# A nanobody against the Pam3 plug gp18 domain: fitting a mixed surface

The site considered here combines aromatic and aliphatic side chains with acidic groups and exposed backbone. A binder must cover the nonpolar parts while replacing the hydrogen bonds that polar groups lose when water is displaced. The target is the cyanophage baseplate Pam3 plug gp18 domain-containing protein from Gammaproteobacteria, possibly shown as a single domain. All structures and binding effects below are predicted by computation, not measured.

Target sequence: MYKIKLKSMPYQEFHFTIRDCKLRVTLRYNSIGTQWFMDVYDVKKQKVIVQGAALVVGTPILWRSPTEYYFYLTDEEQLGLDPIFMDDLDSRCVLHVGLKSEVLDEAI

Starting nanobody: QVQLVESGGGLVQAEGSLRLSCLVSGDDPLMINLGWYRQAPGKQREFVARIIFEIMIKYADSVRGRFTISKDNSKKTLYLQMGSLQPEDTAVYYCRLKMKDEYWGQGTQVTVSS

Numbering is sequential along each chain and follows no antibody scheme. Target residues are labelled as such; all others belong to the nanobody. Each mutant is compared with the parent sequence, the best design so far.

## 1. I52L, E54D, M99F, K100R

In CDR2, I52 grazes target V103 and L104, and E54 has no steady partner. In CDR3, M99 brushes target E102 and V103, and K100 brushes target E102. The mutant ranks higher and becomes the parent sequence.

L52 packs on target W63, F99 covers target M1 and V103, and D54 skims target G58 and Y72. R100 engages target E102 through packing, a salt bridge and a backbone hydrogen bond. Nonpolar burial and charge pairing may both contribute.

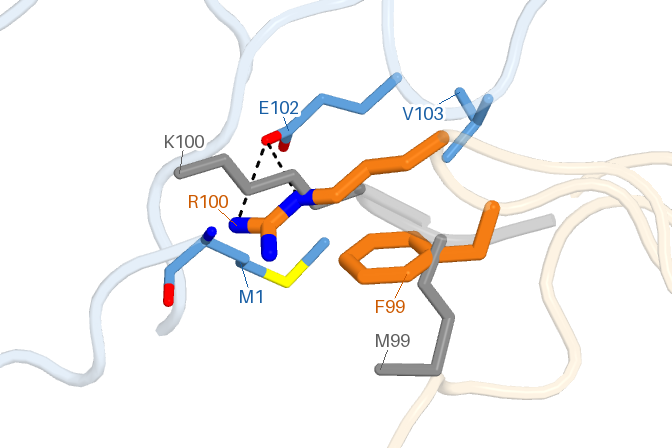
M99F and K100R beside target M1, E102 and V103, with old side chains gray, new ones orange and target residues blue. Dashes in these pictures mark polar contacts in a single prediction; the discussion ignores those that don't recur across predictions.

## 2. I32L, K98R

I32, in CDR1, rests on target Y72 and V103, and K98 on target V103 and L104. The ranking is essentially unchanged, and the parent stays.

L32 keeps the same partners, while R98 trades packing on target L104 for hydrogen bonds to the backbone of target S101 and L104. Both exchanges conserve side-chain character, which may explain the tie.

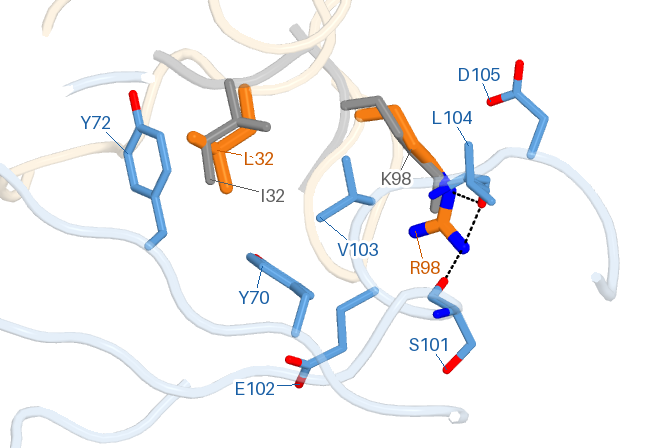
I32L and K98R near target Y72, S101, V103 and L104.

## 3. F53S, R100N

F53 lies against target P60, W63, Y70 and Y72, and R100 pairs with target E102. The mutant ranks far lower.

No reliable complex emerges. Serine cannot fill a phenyl ring's space and asparagine cannot form a salt bridge, so either loss could be responsible.

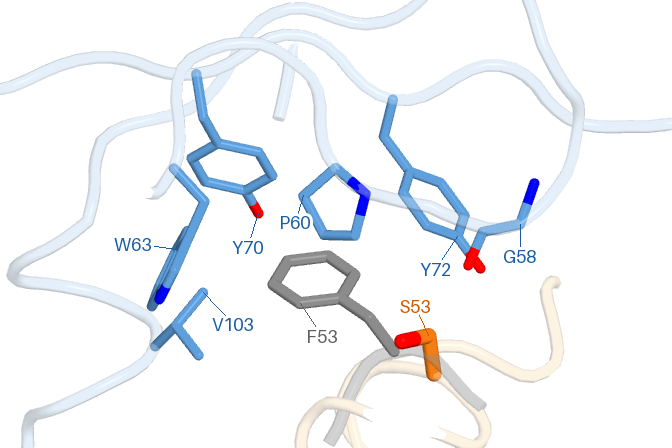
F53S among target P60, W63, Y70 and Y72.

## 4. I32P, L52D, R96W, K98I

I32 touches target Y72 and V103, L52 target W63, and K98 target V103 and L104. R96 forms a salt bridge with target D105. Together, the mutations are computed to be unfavorable.

The nanobody docks differently: P32 retains target Y72, D52 meets target V103, W96 grazes target E106, and I98 finds no steady partner. Losing both positive charges near an acidic stretch plausibly contributes.

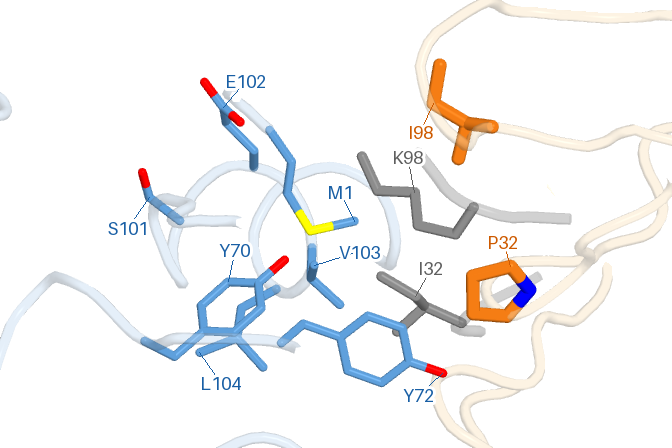
I32P and K98I near target Y72, V103 and L104.

## 5. I32M, N33G

Next to I32, which packs on target Y72 and V103, N33 hydrogen-bonds to the backbone of target V103. This mutant is predicted to bind more weakly.

The pose shifts, M32 keeps only target Y72, and G33 makes no lasting contact. New framework contacts with target E106 and I108 apparently fail to compensate. The N33 bond may help hold CDR1 in register.

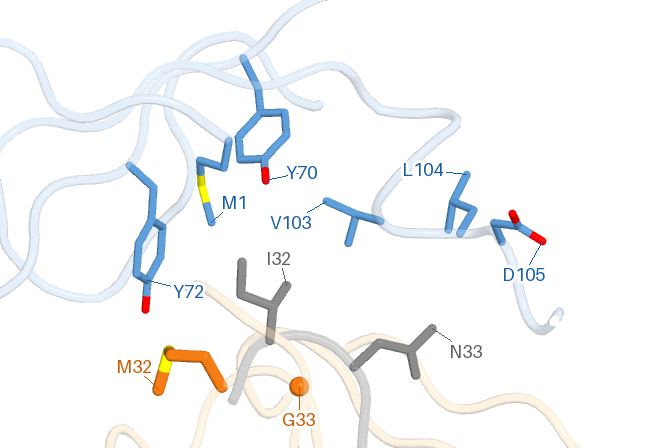
I32M and N33G beside target Y72 and V103.

## 6. I32L, D54F

I32 sits on target Y72 and V103, whereas D54 only skims target G58 and Y72. The pair is expected neither to help nor to hurt, and is not kept.

L32 preserves the packing, and F54 settles on target G58. Tolerance of such different side chains suggests that position 54 lies at the rim.

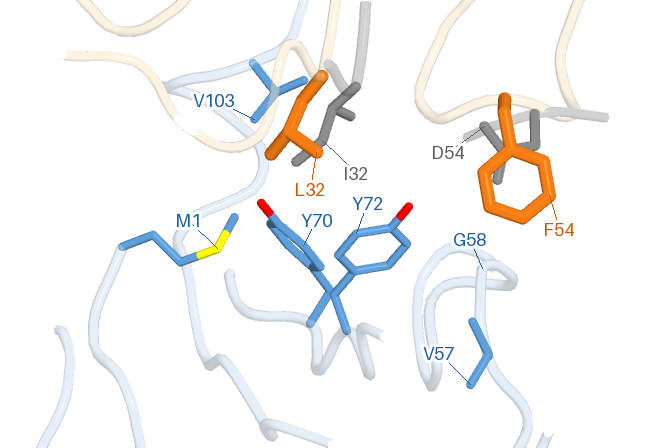
I32L and D54F near target G58, Y72 and V103.

## 7. I32D, R100K

The mutations replace I32, against target Y72 and V103, and R100, the partner of target E102. The combination is computed to be strongly unfavorable.

The mutant has no dependable pose. The starting design docks with K100, so suspicion falls mainly on D32, whose carboxylate would be costly to bury against nonpolar side chains.

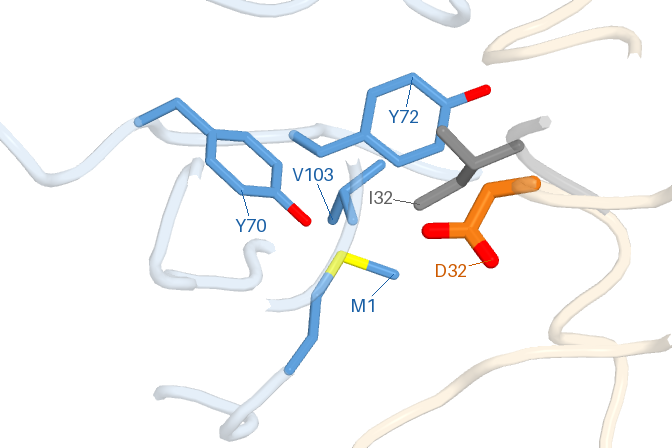
I32D beside target Y72 and V103.

## 8. I32L, R100D

I32 contacts target Y72 and V103, and R100 offers target E102 a positive charge. The mutant ranks lower.

L32 holds only target Y72, and D100 turns to the backbone of target M1. R96 loses its salt bridge to target D105, although R50 gains one to target E106. Since I32L appears in earlier neutral mutants, charge reversal near target E102 is the likelier cause.

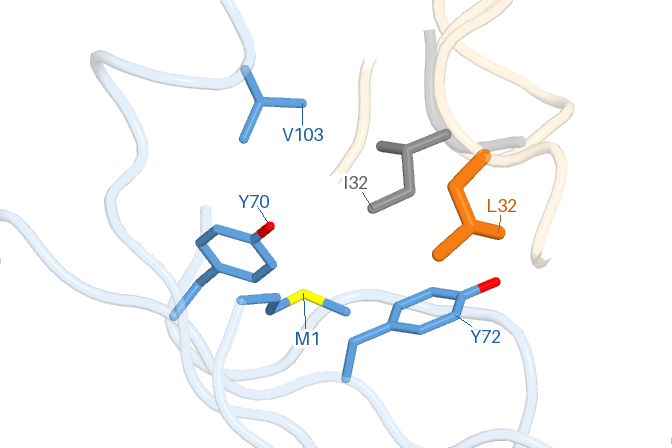
I32L near target M1, Y72 and V103.

## 9. L30S, I32Y, N33Y, F53V

L30 packs on target M1, Y72 and H96, and I32 on target Y72 and V103. N33 bonds to the backbone of target V103, while F53 spans target P60, W63, Y70 and Y72. The set is expected to hurt binding.

In a shifted pose, S30 hydrogen-bonds to target Y72, Y32 to target G58 and T59, and Y33 to target E106. V53 reaches only target W63. The new polar contacts seem a poor exchange for the lost packing.

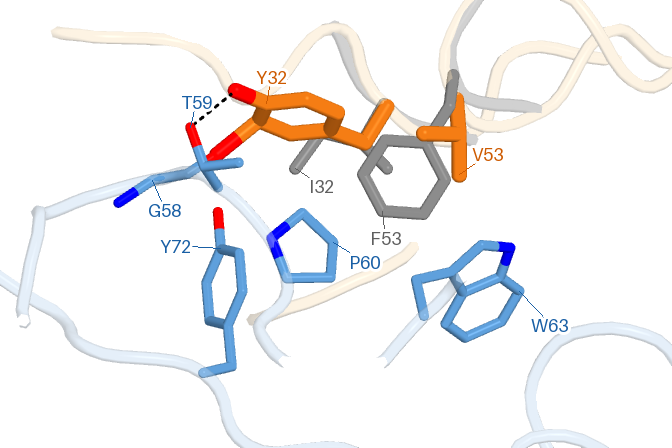
I32Y and F53V near target G58, T59, P60 and W63, with the old binder laid onto the new pose.

## 10. I32F, L52I, F53H, R96I

I32 meets target Y72 and V103, L52 target W63, and F53 target P60 and the surrounding aromatics. R96 pairs with target D105. Predicted binding is much weaker.

No convincing pose is found. The nonpolar contact surface is reshaped just as a salt bridge is removed, and the effects cannot be separated.

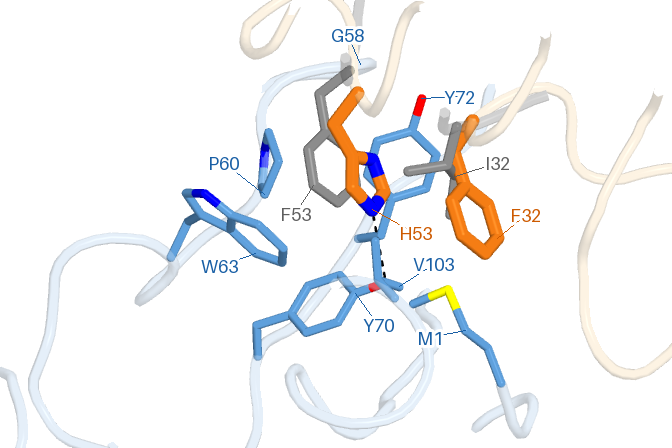
I32F and F53H among target P60, W63, Y70, Y72 and V103.

## 11. I32V, F53G

Both I32 and F53 lean on target Y72, the first also reaching target V103 and the second target P60, W63 and Y70. Shrinking them is computed to be unfavorable.

V32 keeps target Y72, but G53 scarcely meets the surface. CDR1 slides toward target Q78, and N33 loses its backbone partner. The smaller residues probably leave too little bulk to fix the pose.

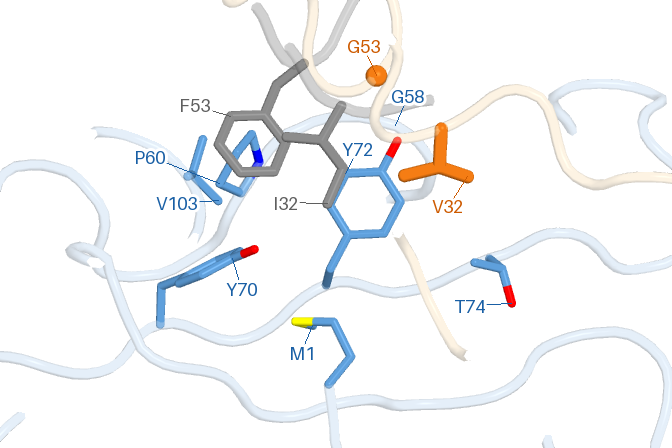
I32V and F53G near target G58, Y72 and V103.

## 12. L52E, F53L

L52 and F53 share target W63, with F53 extending to target P60, Y70 and Y72. The mutant falls far below the parent in rank.

Its placement is uncertain. Glutamate brings charge to a nonpolar contact, and leucine, though hydrophobic, lacks a flat aromatic face; either could disrupt the fit.

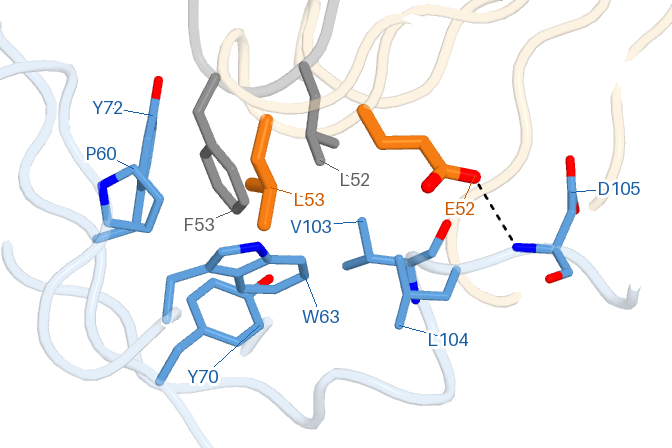
L52E and F53L beside target P60, W63, Y70 and Y72.

## 13. P29E, I55T

P29, in CDR1, has no steady contact, and I55, in CDR2, just brushes target T59. The mutant is predicted to bind more tightly and becomes the parent sequence.

E29 packs on target M1 and hydrogen-bonds to its backbone, while T55 lightly touches target G58 and T59. I32 also gains target M1 as L30 lets go of target M1 and H96. A better-seated CDR1 is one explanation, though the smaller, polar T55 may also help.

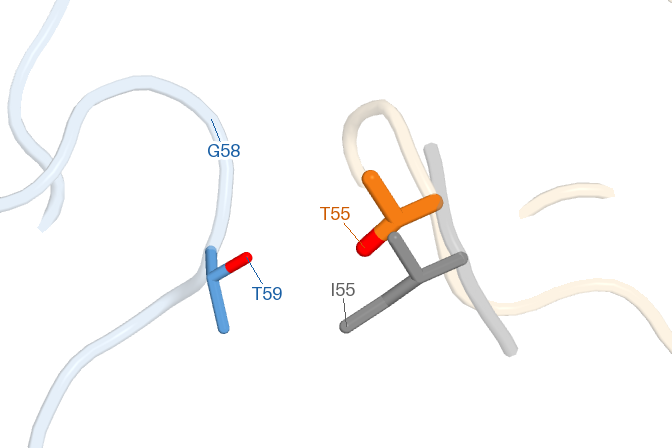
I55T beside target G58 and T59.

## 14. F53T, F99H

F53 covers target P60, W63, Y70 and Y72, and F99 now lies on target E102 and V103. Replacing both is expected to hurt severely.

No pose can be assigned with confidence. Both substitutes are smaller and more polar, which probably weakens burial in CDR2 and CDR3 at once.

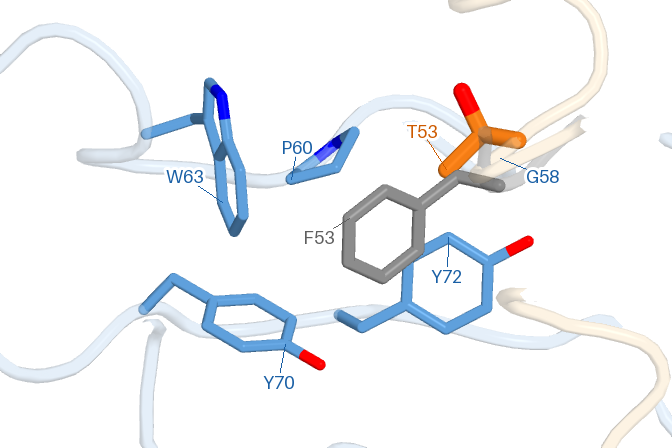
F53T among target P60, W63, Y70 and Y72.

## 15. I32M, F53S

I32 packs on target M1 and V103, and F53 on target P60 and its aromatic neighbors. The result ranks much lower.

The complex is again poorly defined. An earlier mutant with M32 still docks, whereas neither mutant with S53 does, which points toward loss of the ring.

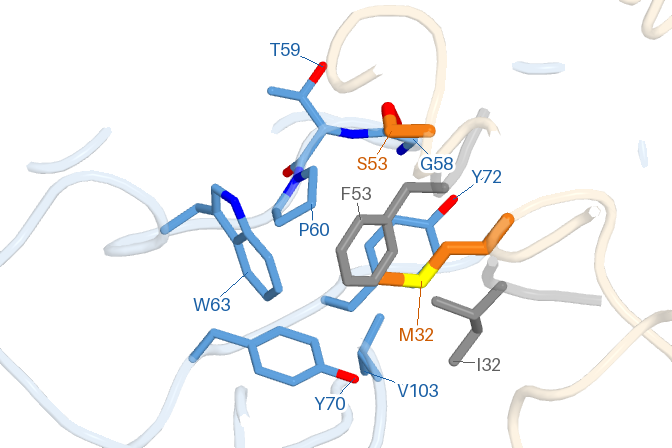
I32M and F53S near target P60, W63, Y70, Y72 and V103.

## 16. I32L, R50K, F53H, R96S

I32 touches target M1 and V103, and F53 the aromatic patch around target P60. R50 grazes target D105, with which R96 forms a salt bridge. Weaker binding is predicted.

L32 keeps only target M1. H53 packs on target P60, Y70 and Y72 and hydrogen-bonds to target Y70, but misses target W63. K50 reaches target I108 and the backbone of target D105, apparently without making up for the disengaged S96 and the lost hydrogen bonds of N33.

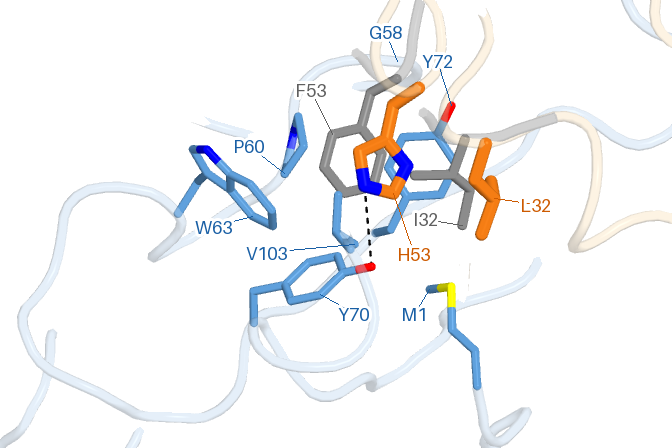
I32L and F53H near target M1, P60, W63, Y70 and Y72.

## 17. L30F, I32L

L30 has no steady partner in this parent, and I32 contacts target M1 and V103. The pair is computed to be favorable and is carried forward.

L32 now spans target M1, Y72 and V103, and F53 extends to target V103, suggesting a more continuous nonpolar core. F30 makes no lasting contact, so any contribution from it is unexplained. Earlier mutants with I32L show no gain, so context appears to matter.

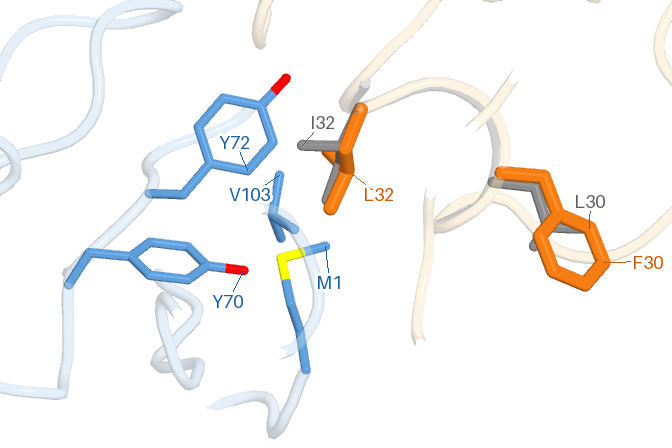
L30F and I32L near target M1, Y72 and V103.

## 18. L52I, F53V, T55N, K98E

L52 rests on target W63, and F53 on target P60, W63, Y70, Y72 and V103. T55 hydrogen-bonds to target T59, and K98 to the backbone of target S101 and L104. This mutant is predicted to bind far more weakly.

It yields no trustworthy pose. Valine offers less surface than phenylalanine, and glutamate cannot donate hydrogen bonds as lysine does; both are plausible causes.

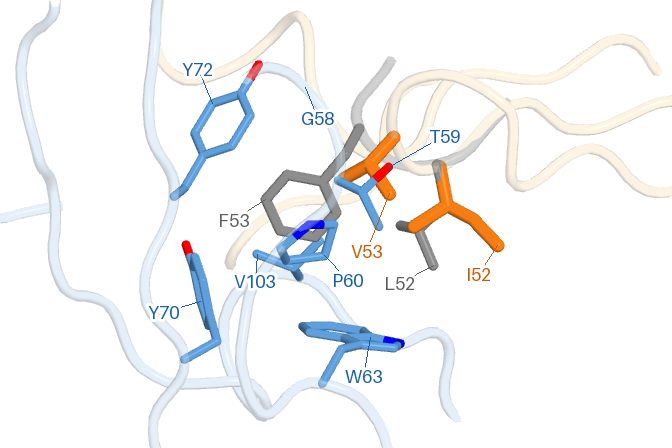
L52I and F53V near target P60, W63, Y70 and Y72, with the mutant laid onto the parent's pose.

## 19. F53Y, F99R

F53 contacts target P60, W63, Y70, Y72 and V103, while F99 packs on target E102 and V103. The mutations are computed to be highly unfavorable.

Docking is unresolved. The tyrosine hydroxyl may not fit the patch, or arginine may be a poor cover for target V103.

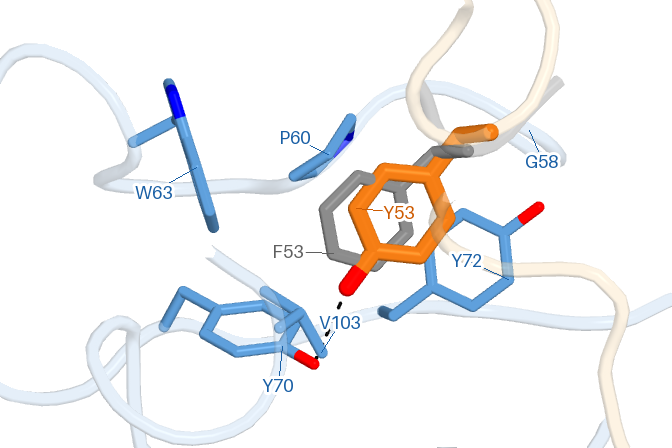
F53Y among target P60, W63, Y70, Y72 and V103.

## What this target asks of a binder

The best design is mutant 17, which carries P29E, L30F, I32L, I52L, E54D, I55T, M99F and K100R. It ranks far higher than the start, and its predicted interface is moderately confident.

Final nanobody: QVQLVESGGGLVQAEGSLRLSCLVSGDDEFMLNLGWYRQAPGKQREFVARILFDTMIKYADSVRGRFTISKDNSKKTLYLQMGSLQPEDTAVYYCRLKFRDEYWGQGTQVTVSS

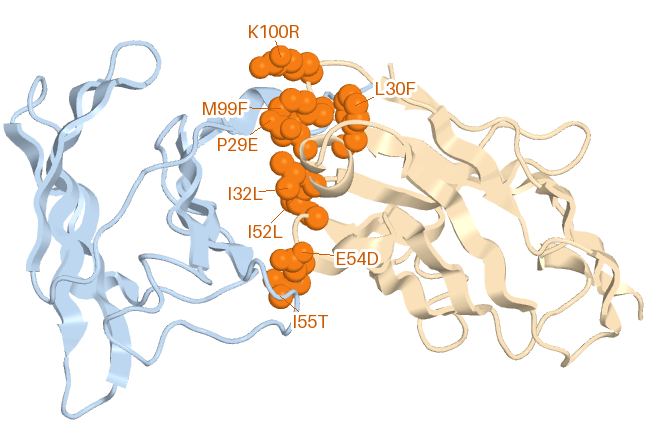
The final complex, with the target pale blue, the binder pale orange and side chains that differ from the start as orange spheres.

The predictions favor a nonpolar core built around F53, against target P60, W63, Y70, Y72 and V103. Every mutant replacing this phenylalanine ranks lower, although none changes it alone. Around it they favor aliphatic side chains at position 32, for target M1, Y72 and V103, and at position 52, for target W63, with F99 covering target V103.

At the margin, they favor positive partners for the target's acids: R96 for target D105 and R100 for target E102. E29, N33 and K98 hydrogen-bond to exposed target backbone, and position 54 appears permissive.

The modelled outcomes argue against shrinking position 53 or making it polar, placing acids at positions 32 or 52, and removing or reversing the CDR3 positive charges.